The starting design was a 72-residue minibinder modelled against an HTH iclR-type domain-containing protein from a Candidatus Bathyarchaeota archaeon.

Target: MSQESKLKVQIEHRGIRHTIEGEPEKVLRAINQYISEIYPAYDIVSRLIYSPDYLTLLDEVSSFINLTKDGQPILLRSDLPTDQAVAAILLAIQAAFKLGRRAGDDAQVAEIAKATGKAQKTVQNTLTEMSRAGIVERIGKGSYRLTTAGLREVQETLKTLREAGEGGSEGERGERV

Starting design: MLKTMRRFISFYLSLGFTVEIIDDRTAIVWMPLPEEEDGEEKEQLLSTMKFKDDEEATIYIYDPEEVKRLLQ

Folding the sequences together gives this model.
């Protein structure tokens, strides 16, 4: 076996050991299926979310965003349209929250403006439009996060943006990884 | 953090689960429970994941039936 991506996972439940080996994505799917047989509620929850490939999108976010130790996102590219910049920042905030690097999964308008480098009123107008479209939701005073539908839309948009090479019109030849 | 560990964390985050990072080799996963009466959201400990390296991991899955037996 060459040194390609091969993963061996030992699952332990009730003293029973189960070994799964293969490509990481296939192993994850097998683990997911195993857990859904043990936890019926797990199957219901997991069916709503798995369609997005978050593994790829986490890598996509890291090419656009730098996260501080405190989970503060900093947009590395200031040439994005405001709606795409705002979407990327909000996606990164969701990831930072799930990773435990950030206290909340939402962001203030001022924080988004600073992270994107866009004017605050431009960001506010964009958030209002995205909220009307169901892409974001307001959580509190001036605070926004992606909705479930918005998460799916943003993932597709960022994937398309990277693959289409719109950044390539500026200089990158589509170096990935 | 290991690439494999990042992949597993991203997977559970995509499911809406909470992932607690213990160190660069260990993470704990909490599954949300469907509770809506008091507006309190509850979580159940689902798994402890331990990564030896990018090619080998051990996934411990907690037993929900032990909780049921304790309630009897």
């Amino acid at each position: 076996m060459s040194q390609e991506s091969k993963l061996k996972v030992q699952i332990e439940h009730r003293g029973i050991r189960h070994t799964i080996e293969g490509e990481p994505e296939k192993v994850l799917r097998a683990i997911n299926q195993y857990i859904s047989e043990i936890y019926p509620a797990y199957d219901i929850v997991s069916r709503l979310i798995y369609s997005p490939d978050y593994l790829t999108l986490l890598d996509e976010v890291s090419s656009f965003i730098n996260l501080t130790k405190d989970g503060q996102p900093i947009l590395l590219r200031s040439d994005l349209p405001t709606d795409q910049a705002v979407a990327a920042i909000l996606l990164a905030i969701q990831a930072a929250f799930k990773l435990g690097r950030r206290a909340g999964d939402d962001a203030q308008v001022a924080e988004i403006a600073k992270a994107t480098g866009k004017a605050q009123k431009t960001v506010q107008n964009t958030l209002t439009e995205m909220s009307r479209a169901g892409i974001v939701e307001r959580i509190g005073k001036g605070s926004y996060r992606l909705t479930t539908a918005g998460l799916r839309e943003v993932q597709e948009t960022l994937k398309t943006l990277r693959e289409a090479g719109e950044g390539g019109s500026e200089g990158e030849r589509g170096e990935r990884v | 953090m290991l690439k494999t560990m990042r992949r597993f964390i991203s997977f559970y985050l995509s499911l809406g689960f909470t992932v607690e990072i213990i160190d660069d080799r260990t993470a704990i996963v909490w599954m949300p429970l469907p509770e809506e009466e008091d507006g309190e959201e509850k979580e159940q400990l689902l798994s402890t994941m331990k990564f030896k390296d990018d090619e080998e991991a051990t996934i411990y899955i907690y037993d929900p039936e032990e909780v049921k037996r304790l309630l009897q």

The binder's first helix lay against target L7, L28, I31 and L55. Its fourth strand paired with the target strand through backbone hydrogen bonds to K8, Q10 and E12, while binder M31 and L46 met target Y39 and Y42. All structures and outcomes were computed, and none was checked by experiment. Each design was compared with the template, the best design up to that point. Substitutions always refer to the binder.

## Design 1

F8→N/L45→Q replaced a ring resting on target L7, L28 and I31 and a leucine grazing target Y39. Predicted binding weakened sharply. No reliable pose emerged, plausibly because asparagine suited that hydrophobic patch poorly.

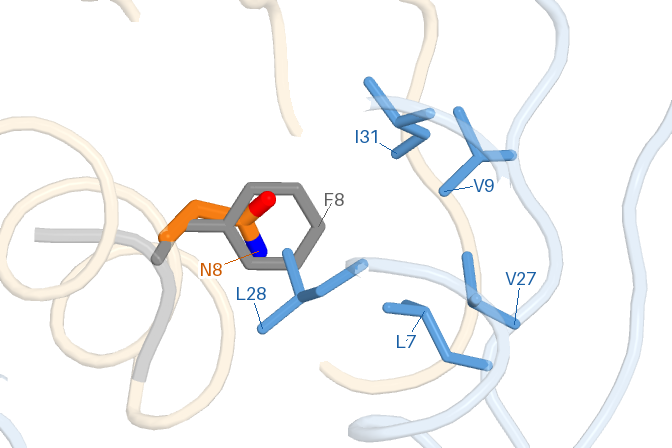
F8→N near target L7, L28 and I31, with the old side chain gray, the new one orange and target residues blue. Only one of the repeated predictions is pictured each time, with dashes for its possible hydrogen bonds; the description keeps to bonds found in a majority of the models.

## Design 2

In G16→Y/L46→I, the glycine had hydrogen-bonded to target K98 through its backbone, and the leucine had touched target I35, Y39 and Y42. The pair was predicted to weaken binding. Y16 met target Y42, I46 retained only Y39, and the binder shifted, pulling L13 off target K98 and L99. The loop may have lacked room for a ring.

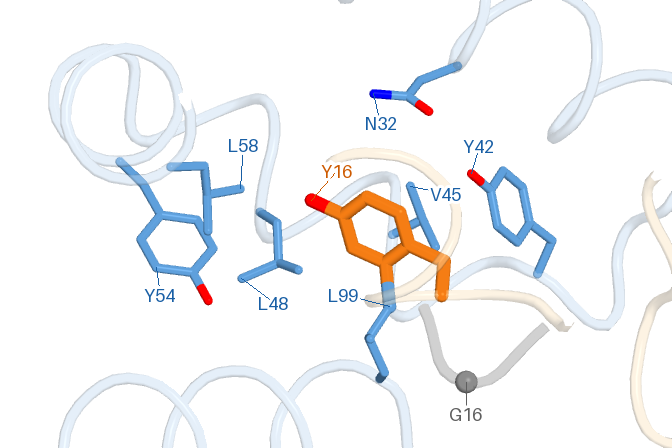
G16→Y near target Y42 and V45.

## Design 3

S14→V/I61→L/D63→S changed a serine skimming target I49, an isoleucine against target I11, Y34 and I35, and an aspartate salt-bridged to target R14. Predicted binding was probably weaker. L61 preserved the strand pairing and V14 reached target L58, but the salt bridge disappeared and a shifted pose displaced binder L13. Either loss could have contributed.

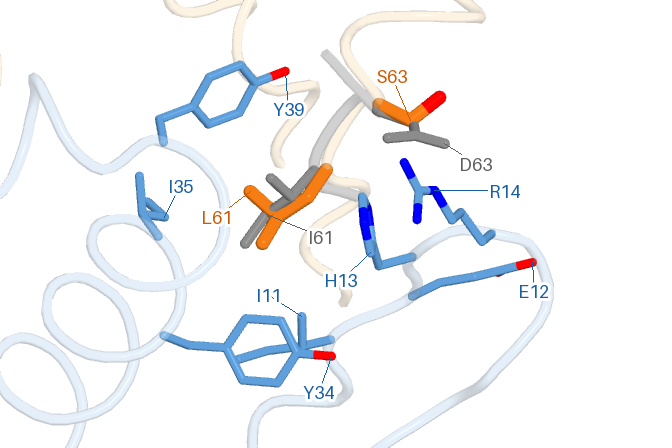
I61→L/D63→S near target I11, R14 and Y34.

## Design 4

Before F11→Y/S14→R/E40→R, F11 touched target L28 and N32, S14 brushed target I49, and E40 had no stable partner. The substitutions were predicted to strengthen binding, and all entered the template. Y11 kept target L28 and hydrogen-bonded to N32, while R14 and R40 formed salt bridges with target D53 and D106, respectively. Better polar and charge matching likely helped, although individual contributions were not separable.

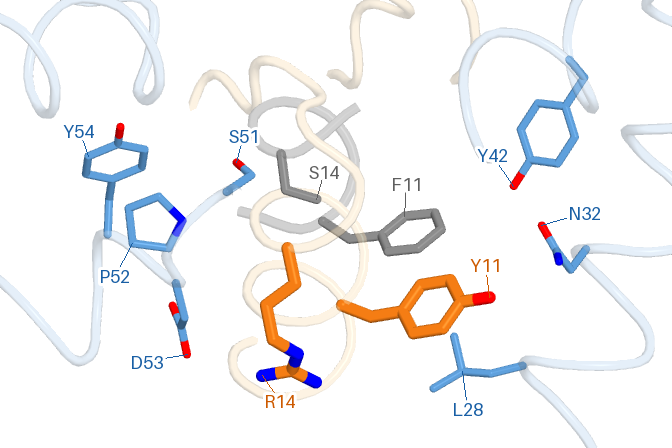
F11→Y/S14→R near target L28, N32 and D53.

## Design 5

G39→W/E56→Y altered a glycine whose backbone bonded to target R145 and a glutamate at the edge of target K8. A large loss of binding was predicted. The complex could not be modelled convincingly, perhaps because the loop needed glycine's flexibility.

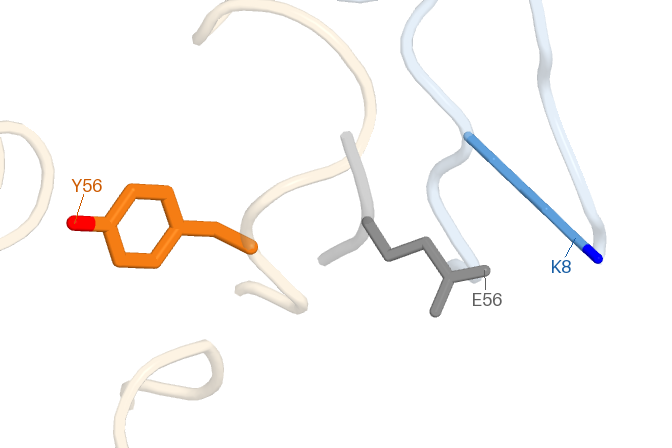
E56→Y beside target K8, overlaid on the template pose.

## Design 6

R6→S/F8→N/F17→R removed an arginine contacting target L55 and D59, the ring against target L7, L28 and I31, and another against target Y42. Binding was predicted to weaken greatly. As in design 1, no dependable pose appeared, casting suspicion on the shared F8→N.

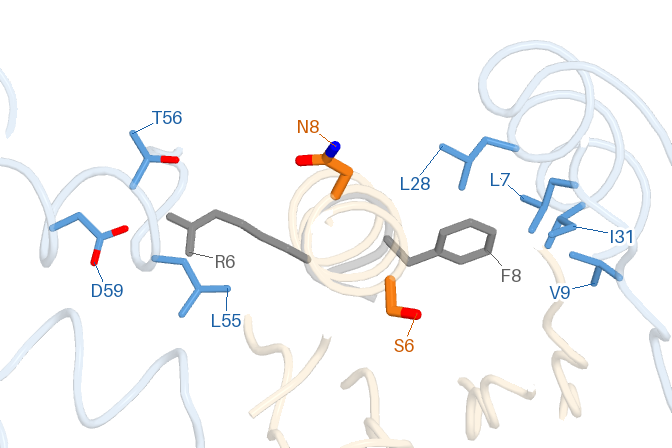
R6→S/F8→N near target L7, L28, L55 and D59, overlaid on the template pose.

## Design 7

M31→T/P34→V/L46→W involved residues that touched target Y39 and Y42, grazed V45, and rested on I35 and Y39, respectively. The prediction was weaker binding. W46 kept leucine's partners, but T31 and V34 had none, and binder residues 39–41 lost their polar contacts. Threonine was probably too short to replace methionine.

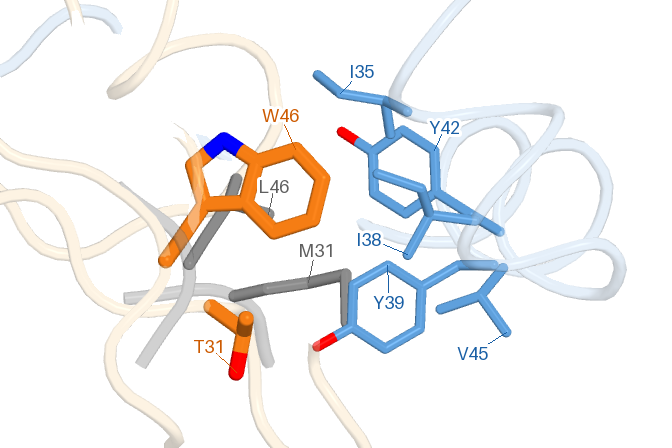
M31→T/L46→W near target I35, Y39 and Y42.

## Design 8

R14→S/M31→I/I59→V changed the arginine paired with target D53, the methionine against target Y39 and Y42, and an isoleucine on target V9. Together they weakened predicted binding. V59 kept its contacts, whereas S14 lost the salt bridge and I31 reached only target Y42, suggesting that the longer side chains had been useful.

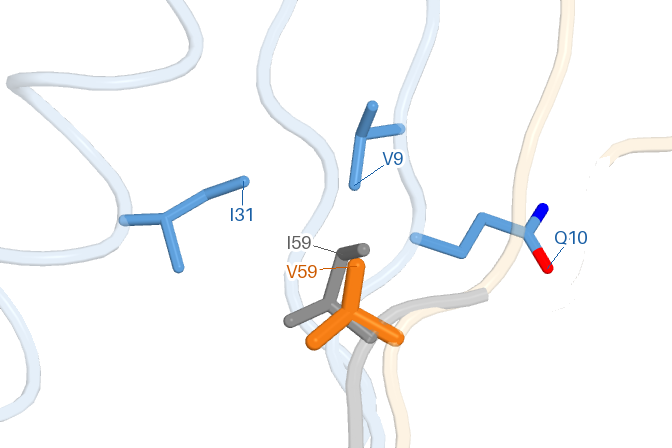
I59→V near target V9, Q10 and I31.

## Design 9

In E41→D/Q44→E/A57→N, E41 had paired with target K98, Q44 had touched target Y39, and A57 had backbone bonds to target K8 and Q10. Predicted binding fell steeply. No credible pose was found; asparagine, often unfavorable in strands, may have disturbed the pairing.

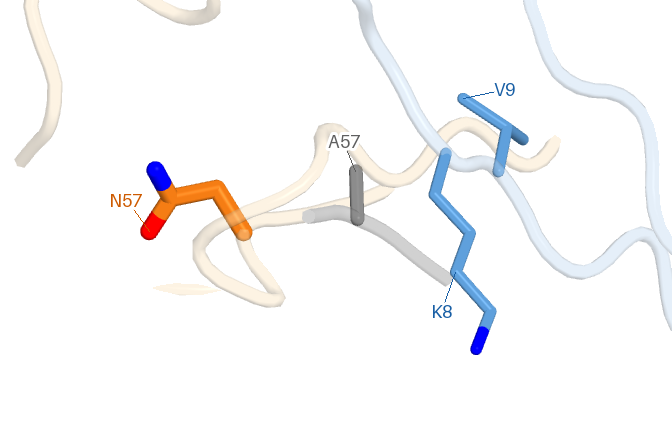
A57→N near target K8 and V9, overlaid on the template pose.

## Design 10

Y11→L/Y12→H/L15→I replaced the tyrosine bonded to target N32 and two residues lightly touching target Y42 and nearby side chains. The set was predicted to weaken binding substantially. L11 kept target L28 without the hydrogen bond, H12 had no steady partner, and I15 met target L48. The pose moved and binder R14 lost its salt bridge to target D53, suggesting that this helix face set the binder's position.

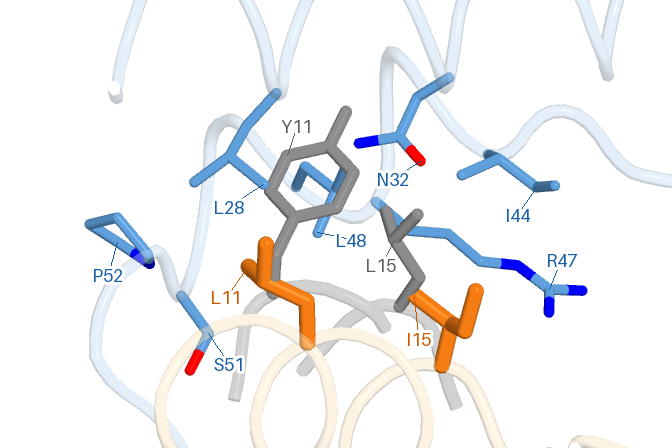
Y11→L/L15→I near target L28, N32 and L48.

## Design 11

Before L13→Y/Q44→R/E55→W, L13 nestled against target Y54, K98 and L99, Q44 touched target Y39, and E55 had a backbone bond to target K8. Much weaker binding was predicted. W55 kept that bond, but Y13 and R44 lacked stable contacts, and the shifted binder lost its links to target D59 and D53. Tyrosine may have been too large for leucine's site.

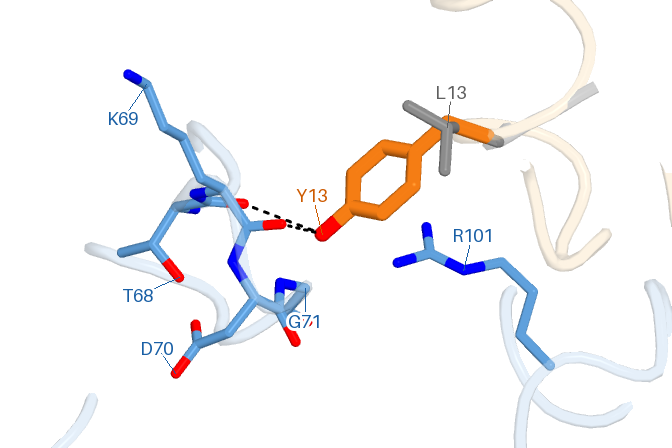
L13→Y with target K69, D70 and R101, the template overlaid on the new pose.

## Design 12

M1→Y/L46→E/E56→K altered residues touching target L55, resting on I35 and Y39, and skimming K8, respectively. Predicted binding dropped markedly. The model gave no trustworthy pose, possibly because E46 put a charge on a hydrophobic surface and K56 faced another lysine.

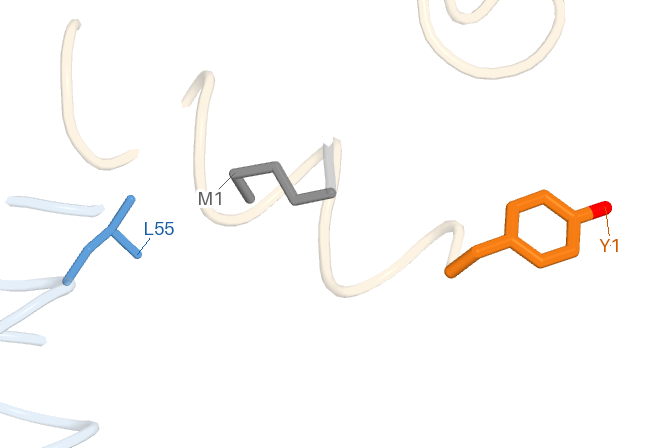
M1→Y beside target L55, overlaid on the template pose.

## Design 13

In Y12→F/T18→V/E20→Q, Y12 had brushed target I31, I35 and Y42, T18 had touched target K98, and E20 target G100. Stronger binding was predicted, and this design became the template. V18 added target F97, while F12 and Q20 made only light contacts. Replacing hydroxyl-bearing residues near nonpolar surfaces may have outweighed the loss of the salt bridge between binder R40 and target D106.

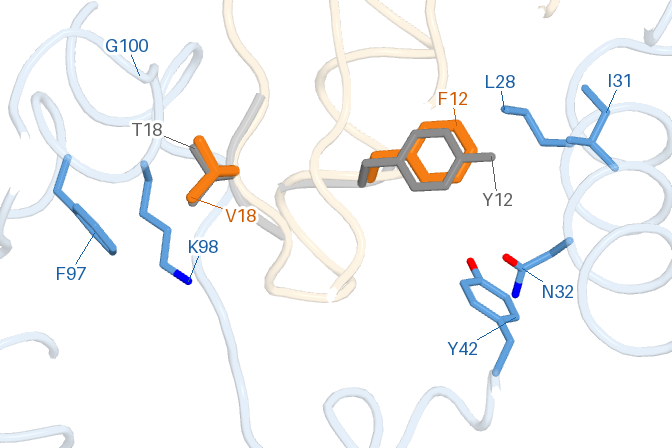
Y12→F/T18→V near target I31, Y42, F97 and K98.

## Design 14

S10→A/V18→T/Q20→E removed a hydrogen bond to target D53 and reverted the residues lying against target F97 and K98 and near G100. These changes were predicted to weaken binding severely. A10, T18 and E20 made only glancing contacts, and binder L13 lost its backbone bond to target S51. Because an earlier template had tolerated T18 and E20, the missing serine hydroxyl may have added to the cost.

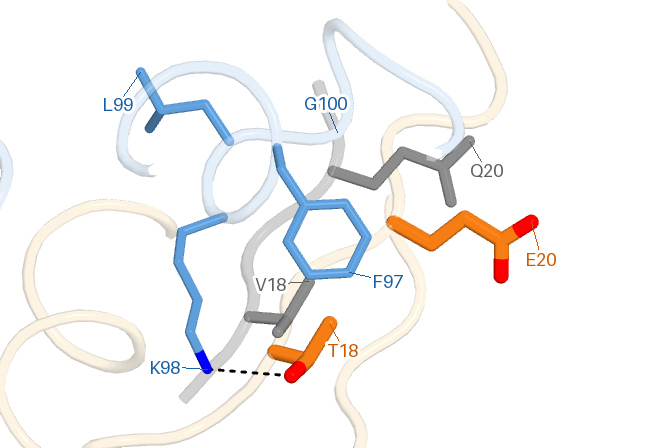
V18→T/Q20→E near target F97, K98 and G100.

## Design 15

F8→M/G16→N/I59→E changed the ring against target L7, V9, L28 and I31, the glycine bonded to target K98, and the isoleucine on target V9 and I11. The result was far weaker predicted binding. No well-defined pose remained. Burying glutamate was a likely liability, though the other substitutions could also have mattered.

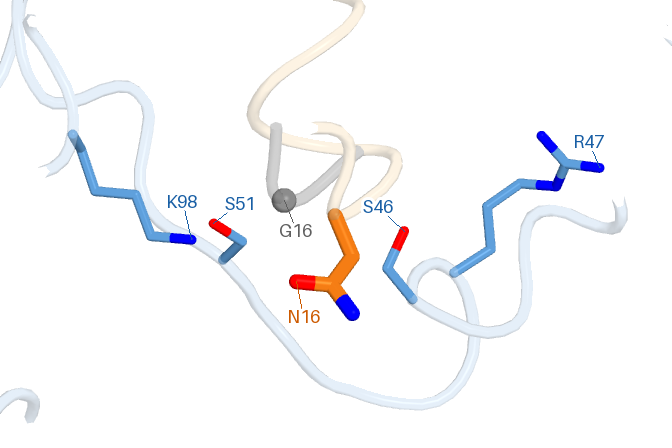
G16→N near target S51 and K98, overlaid on the template pose.

## Design 16

E41→P/V67→A replaced two residues without steady target contacts in this template. The pair was predicted to strengthen binding and was carried forward. P41 settled against target F97 and D105, binder E35 gained a salt bridge with target R145, and A67 stayed clear of the target. Proline may have stiffened the loop favorably, although its effect was not isolated.

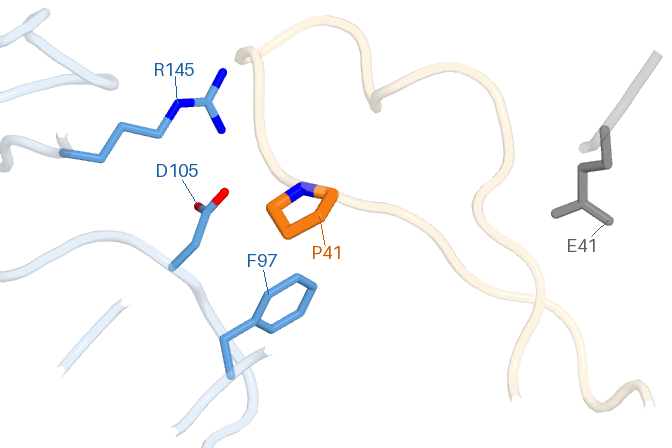
E41→P near target F97, D105 and R145.

## Design 17

Before E36→Y/I59→V/D63→T, E36 had no regular partner, I59 touched target V9, and D63 bonded to target H13 and R14. Predicted binding weakened. Y36 hydrogen-bonded to target R145 and V59 added target I31, but these gains apparently did not offset losing the salt bridges to target R14 and D106.

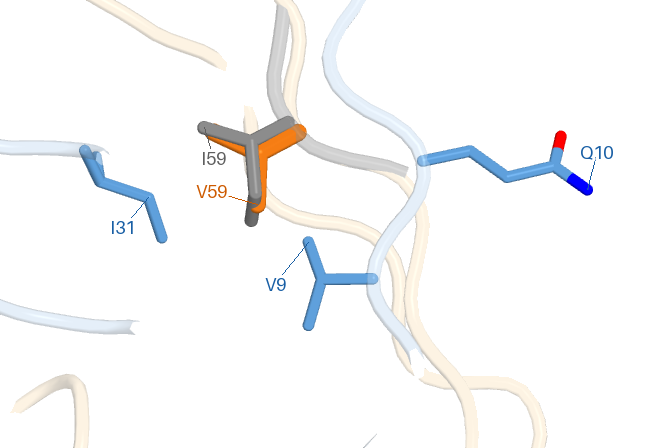
I59→V near target V9, Q10 and I31.

## Design 18

R6→L/Y60→D/D63→W changed an arginine engaging target L55, T56 and D59, a tyrosine against target E12, and the aspartate paired with target R14. A pronounced weakening of binding was predicted. L6 lost its contacts, W63 lay against target H13, R14 and I38, and D60 sat close to target E12. Lost salt bridges and like-charge repulsion were the likely causes.

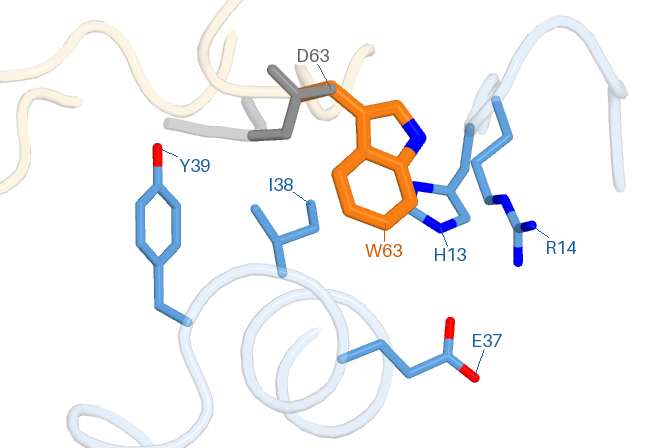
D63→W near target H13, R14 and I38.

## Final design and target preferences

Design 16 was the best overall, with a confidently modelled interface and far stronger predicted binding than the start. It carried F11→Y/Y12→F/S14→R/T18→V/E20→Q/E40→R/E41→P/V67→A.

Final design: MLKTMRRFISYFLRLGFVVQIIDDRTAIVWMPLPEEEDGRPKEQLLSTMKFKDDEEATIYIYDPEEAKRLLQ

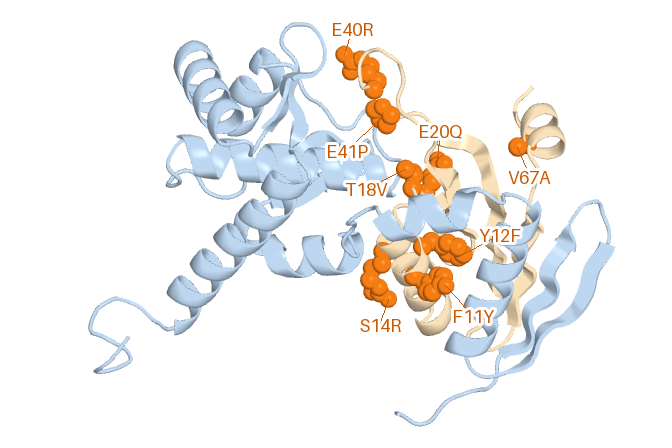
The final complex, with the target pale blue, the binder pale orange and substituted side chains as orange spheres.

Because substitutions came in groups, preferences at single positions remained inferences. The predictions favored a hydrophobic helix face, with binder F8 against target L7, L28 and I31, L13 against Y54 and L99, and Y11 adding a hydrogen bond to N32. They also favored intact pairing along the target's K8–E12 strand, supported by binder A57, I59 and I61. Binder M31 and L46 suited the surface around target Y39, while V18 and P41 suited target F97.

Around this core, the predictions favored complementary polar groups: binder R6, R14 and R40 opposite target D59, D53 and D106, the S10 hydroxyl on target D53, and acidic residues facing target R14 and R145. They disfavored designs that put polar or charged residues at binder positions 8, 46 or 59, enlarged L13, G16 or G39, shortened M31, or placed an acid beside target E12.